Tuning a nanobody against a barstar-like protein

The surface covered here is a short helix and the loops around it, on a barstar (barnase inhibitor) domain-containing protein from Pseudomonadota. The helix carries aspartates, alanines, a serine and a tryptophan, while the loops mix glycines with hydrophobic residues. All structures are predictions, and every outcome is computed from them, with nothing measured.

Target sequence: MREFIIDCSEFNDEADFWAAYLSTTQPEGAQLFGRNFDALWDALSAGGPGWPGECVLRFVNTDVLRRWQDGNFYRTLQKIALDSRTIAIHMD

Starting nanobody: QVQLQESGGGLVQAGGSLRLSCAVSGIISSDAGMYWYRQAPGKQRELVAIIYPGGSRNYADSAKGRFTISRDNTKNTVYLQMDNLKPEDTAVYYCNARRFLISYWGQGTQVTVSS

Co-folded model of the target and the binder:
Amino acid sequence: MREFIIDCSEFNDEADFWAAYLSTTQPEGAQLFGRNFDALWDALSAGGPGWPGECVLRFVNTDVLRRWQDGNFYRTLQKIALDSRTIAIHMD
Amino acid sequence: QVQLQESGGGLVQAGGSLRLSCAVSGIISSDAGMYWYRQAPGKQRELVAIIYPGGSRNYADSAKGRFTISRDNTKNTVYLQMDNLKPEDTAVYYCNARRFLISYWGQGTQVTVSS
Repeated sequence: MREFIIDCSEFNDEADFWAAYLSTTQPEGAQLFGRNFDALWDALSAGGPGWPGECVLRFVNTDVLRRWQDGNFYRTLQKIALDSRTIAIHMD
Repeated sequence: QVQLQESGGGLVQAGGSLRLSCAVSGIISSDAGMYWYRQAPGKQRELVAIIYPGGSRNYADSAKGRFTISRDNTKNTVYLQMDNLKPEDTAVYYCNARRFLISYWGQGTQVTVSS
């Protein structure tokens, strides 16, 4: 099974996170992907634009994500990782 | 078991408005994205608008500022409000729902915009 590793260590803002997701996974419908967690959840749960195919997603060096939205960005990603039934998502 | 039925299409003059409806029978919860596509004769089907499970929305460039997607979960219906219509909006419009990587399509409703 394909594994995508997204290294978060050099991200300056949320836009960098979404750009890295798209450049790494190169999903169908990338140009219509909403670049937010609603869009990511739609992709993972329903196969909407942004679906990365059957894979494992691994996010590493995720401490930087805790700076955004008073920590809510990280917590939301963590909830998605826990709730995903279509692919495995790991956060280090 | 999920069935989609579009309605609200028709003939309208340029500059006019139409509201399309997509009635959903069966269970599609608020955690399913809902989509509008269109297809003009001889062209590929193109995505026009998305309403995501969390309620946020996205639009193709050709629709931004003119079209609005919405849904009413109490009526299990998704809408596409189309304003300032142009002849190039002429197409069959399809609603689409996805659940667990399974895609459901309606039969389409014709929109014709005359000059």

Residues are numbered sequentially along each chain, without an antibody numbering scheme. Each mutant is built on, and compared with, the best design so far, called the template. The first template is the starting nanobody, which the prediction cannot place reliably on the target.

With R98→Q, in the binder's CDR3, engagement with the target likely fades. The swap replaces a long, positive side chain with a shorter, neutral one. Neither version has a dependable pose, so contacts cannot explain the drop, and the template stays.

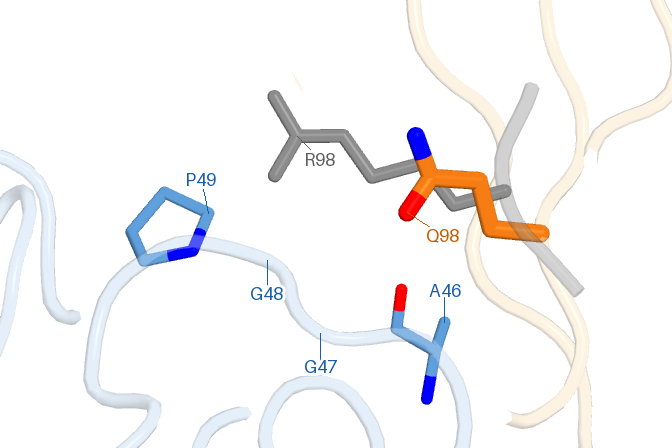
R98→Q beside target A46, G47, G48 and P49, with the old side chain gray, the new one orange and the target blue. Throughout, dashed lines are the polar contacts of just the one model drawn; the discussion ignores those that don't recur across predictions.

Next comes Y52→E/G54→K, in CDR2, and the predicted verdict is a loss. An aromatic ring gives way to an acid, and a flexible glycine to a long base. The placement remains uncertain, and neither swap can be blamed individually.

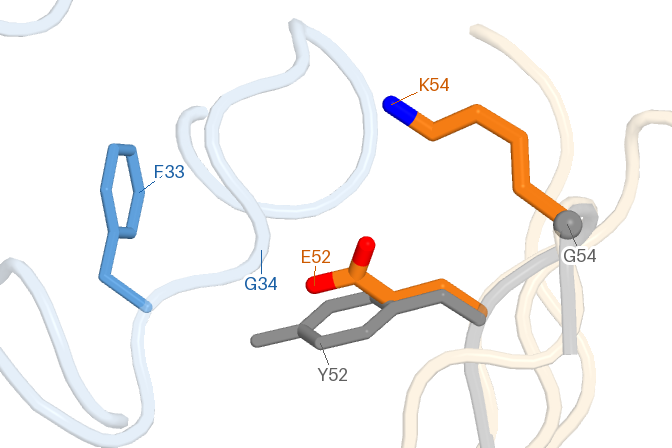
Y52→E/G54→K near target F33 and G34, with the old binder laid onto the new pose.

The G54→L mutant's predicted binding parallels the template's. Leucine adds hydrophobic bulk to CDR2 without settling the nanobody into a clear position, and the swap is not kept.

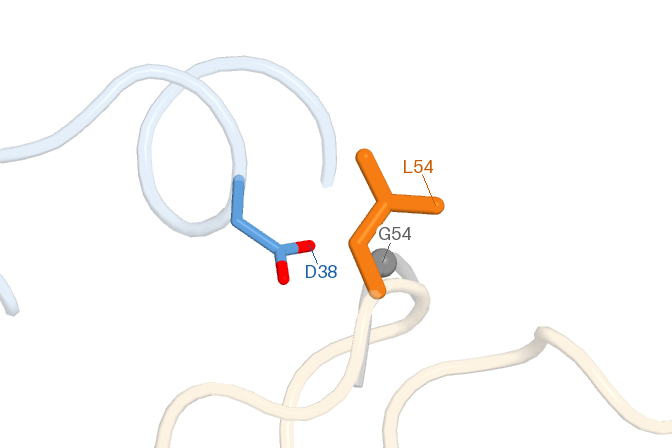
G54→L beside target D38.

With L101→T, in CDR3, engagement likely remains steady. Threonine is smaller and more polar than leucine, but with no trustworthy pose this says little about what the position needs. Leucine stays.

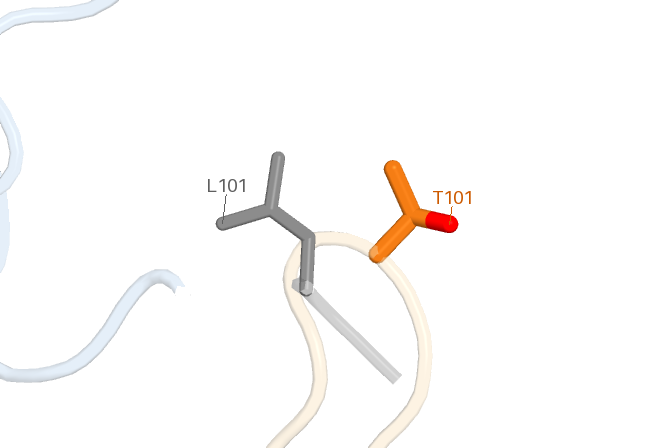
L101→T, with the old binder laid onto the new pose and no target residue close enough to draw.

For P53→I, in CDR2, the computed verdict is a gain. A credible pose now emerges, with binder I53 resting against target W41. Isoleucine offers a branched hydrophobic surface, and removing proline frees the backbone and restores its amide hydrogen. Either effect could help the loop meet the helix. This mutant becomes the template.

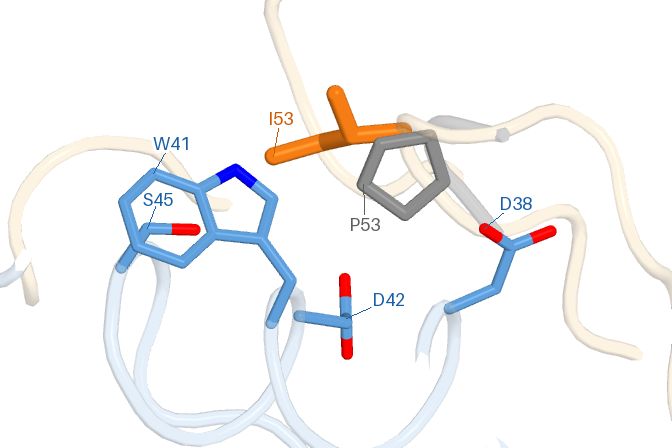
P53→I among target D38, W41, D42 and S45.

The R98→K mutant is predicted to outperform the template. Arginine lies against target A46 and hydrogen bonds to the backbone of G47, whereas lysine gives up that bond and touches both A46 and G48. Elsewhere, binder Y35 meets target P49 and binder L101 gains a backbone-to-backbone hydrogen bond with A46, while binder I53 leaves W41. The charge is unchanged, so the slimmer tip probably lets the surfaces fit together better. K98 is carried forward.

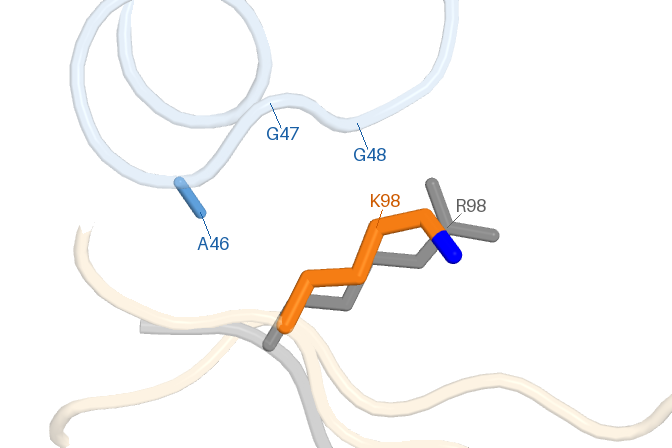
R98→K beside target A46, G47 and G48.

With G54→A/F100→G, spanning CDR2 and CDR3, engagement likely intensifies. Binder G54 only grazes target D38, but alanine sits against it. Position 100 keeps its backbone-to-backbone hydrogen bond with target S45, a bond that needs no aromatic ring. Binder I53 gains a backbone hydrogen bond to D42 and contact with A46, while binder S56 loses its backbone bond to D38. The credit cannot be divided between the swaps, and both enter the template.

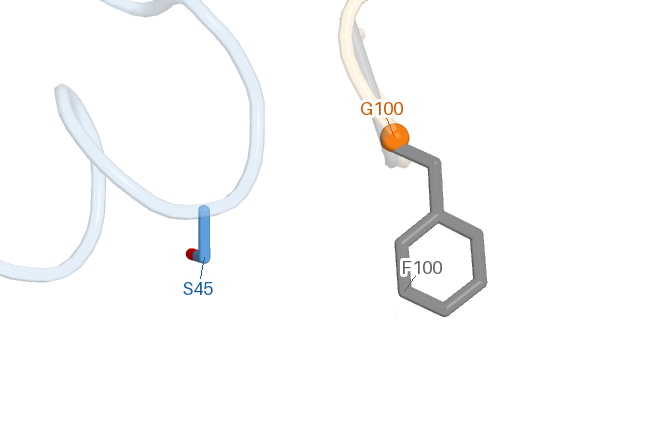
F100→G beside target S45.

For G33→V/N58→E, in CDR1 and CDR2, the predicted verdict is a large loss. In the template, binder G33 brushes target D42, and binder N58 hydrogen bonds to the backbone of L32. The mutant has no reliable pose. Valine may crowd the helix, and glutamate lacks asparagine's hydrogen-bond donor, so either could be responsible.

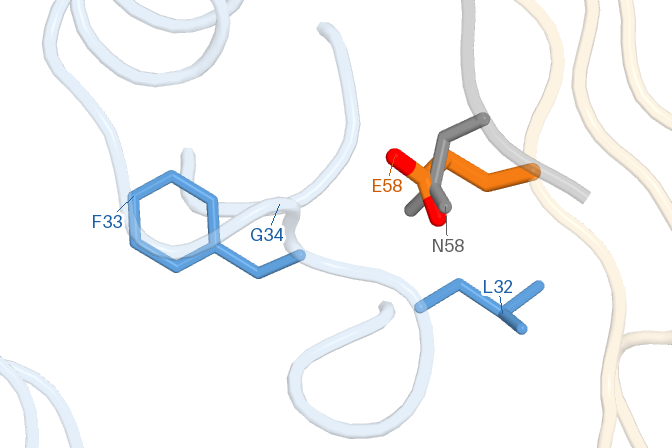
N58→E beside target L32, F33 and G34.

The N58→S mutant's predicted binding falls far below the template's. The bond to target L32 disappears, and serine finds no consistent partner. Serine can donate a hydrogen bond but is probably too short to make this one. A small contact at the edge of an interface can evidently matter a great deal, and N58 stays.

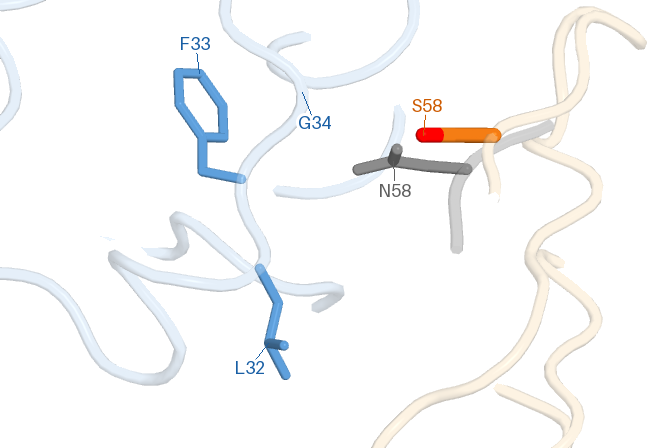
N58→S beside target L32, F33 and G34.

With G33→L/G100→L, engagement likely fades sharply. Binder G33 lies close to target D42 and binder G100 bonds to the backbone of S45, but with leucine at both sites the pose becomes uncertain. Position 100 has already made that bond as phenylalanine, so crowding at 33 seems the likelier cause, although the pair cannot establish this.

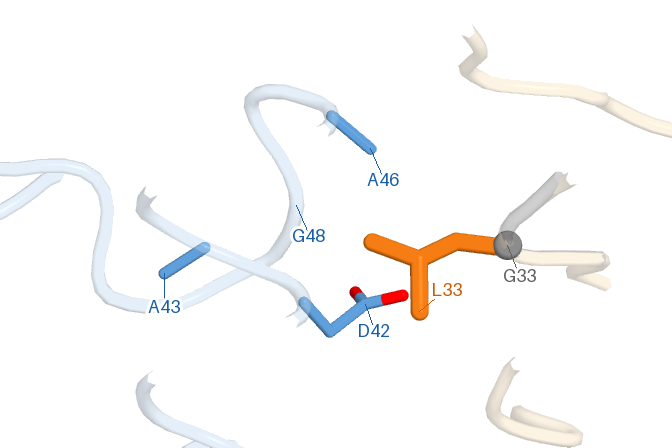
G33→L near target D42, A43, A46 and G48, with the mutant laid onto the earlier design's pose.

For Y52→R/R99→K, in CDR2 and CDR3, the computed verdict is a heavy loss. Binder Y52 lies across target D38, A39 and D42 and hydrogen bonds to the backbone of G34, whereas binder R99 only skims A46. The mutant cannot be placed with confidence. Suspicion falls on replacing the tyrosine, which has much more contact to lose.

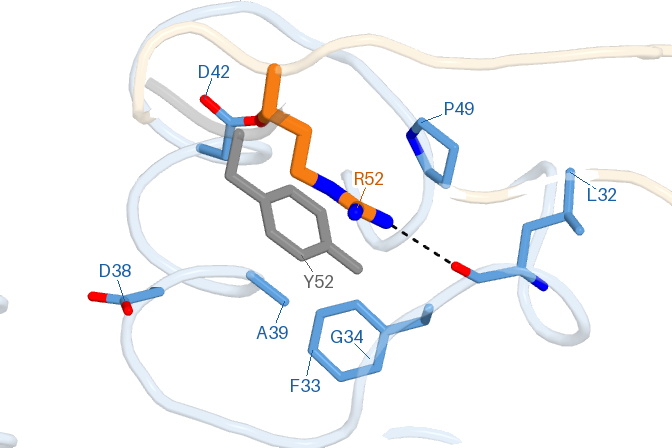
Y52→R among target L32, G34, D38, A39 and D42.

Made alone, Y52→R is predicted to underperform the template by a wide margin. The pose again becomes unreliable, so this swap is enough to cause a large drop, and the effect of R99→K remains unknown. Arginine might seem a natural partner for target D38 and D42. The site appears instead to favor a flat ring that covers the helix and holds a hydroxyl within reach of the neighboring loop.

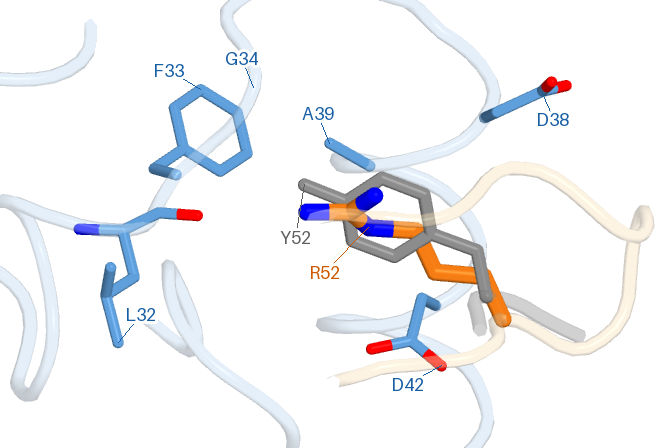
Y52→R beside target F33, G34, D38, A39 and D42.

With G33→F, engagement likely weakens greatly. Glycine's light contact with target D42 gives way to an unsettled pose. Valine and leucine here also accompanied large losses, and this single swap supports the inference that there is little room for a side chain. A residue that hardly touches the target can still matter by letting its neighbors approach.

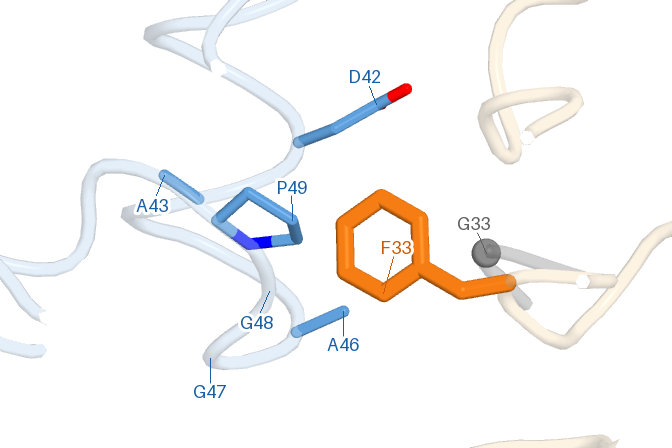
G33→F near target D42, A43, A46 and G48.

For the reversion K98→R, the predicted verdict is a large loss. Arginine recovers its hydrogen bond to the backbone of target G47 and keeps touching A46, but loses lysine's contact with G48. Lysine is thus preferred in both backgrounds tested, which suggests that fit matters more here than an extra hydrogen bond.

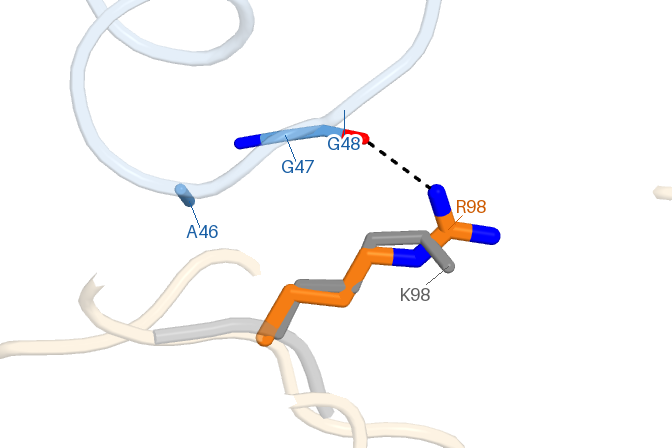
K98→R beside target A46, G47 and G48.

The L101→F mutant's predicted binding falls well short of the template's. Leucine nestles against target W51 and T86, with its backbone bonded to that of A46. Phenylalanine keeps all this and adds contact with L44, S45, A46 and G47. However, binder I53 loses A46, and binder K98 loses A46 and G48. The larger ring may pry its neighbors away, so that a local gain costs contact elsewhere.

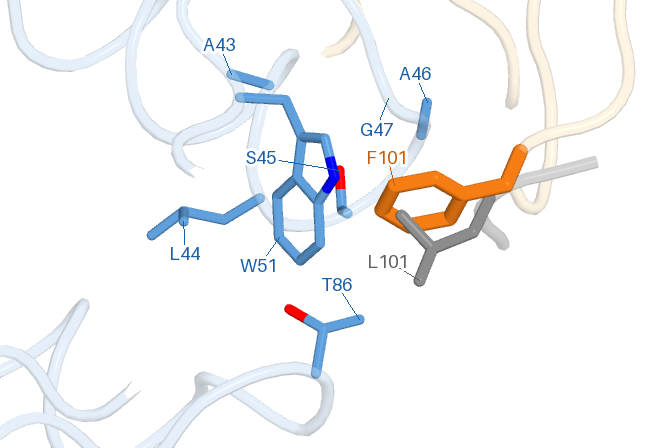
L101→F among target L44, S45, A46, G47, W51 and T86.

With I53→K, engagement likely drops steeply. Isoleucine lies against target D42 and A46 and bonds to D42 through its backbone, while lysine keeps no stable contact. Binder G33 gains a backbone bond to D42 and binder I50 reaches P49, but binder Y52 loses its bond to G34, A54 leaves D38 and K98 leaves G48. A compact hydrophobic side chain seems to seat CDR2 better than a flexible positive one, despite the nearby acid.

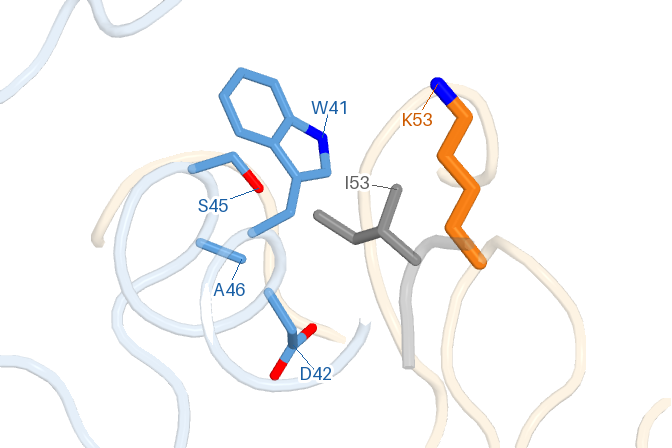
I53→K beside target W41, D42, S45 and A46.

The best design overall is the template carrying P53→I/G54→A/R98→K/F100→G. It is predicted to bind far better than the starting nanobody, though its modelled interface is only moderately confident.

Final nanobody: QVQLQESGGGLVQAGGSLRLSCAVSGIISSDAGMYWYRQAPGKQRELVAIIYIAGSRNYADSAKGRFTISRDNTKNTVYLQMDNLKPEDTAVYYCNAKRGLISYWGQGTQVTVSS

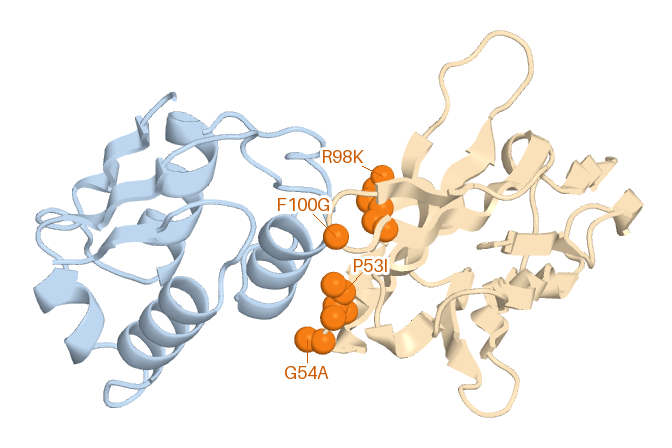
The final complex, with the target pale blue, the binder pale orange and the side chains that differ from the start as orange spheres.

The predictions favor a binder that fits closely along this target's helix and hydrogen bonds to its exposed backbone. CDR2 carries much of the interface, with tyrosine at 52 covering target D38, A39 and D42, isoleucine at 53 against D42 and A46, and asparagine at 58 reaching the backbone of L32. Binder Y35 and S56 hydrogen bond to target D42 and D38 respectively, and framework L47 touches L32, though none of these was varied.

In CDR3, the predictions favor lysine at 98 against target A46 and G48, leucine at 101 against W51 and T86, and backbone bonds from binder 100 and 101 to S45 and A46. Alanine at 54 and glycine at 100 are supported only as a pair, while position 33 appears to need glycine. The changes to avoid are added bulk at 33 or 101, a shorter side chain at 58, arginine at 98, and positive residues at 52 or 53, however inviting the target's aspartates look.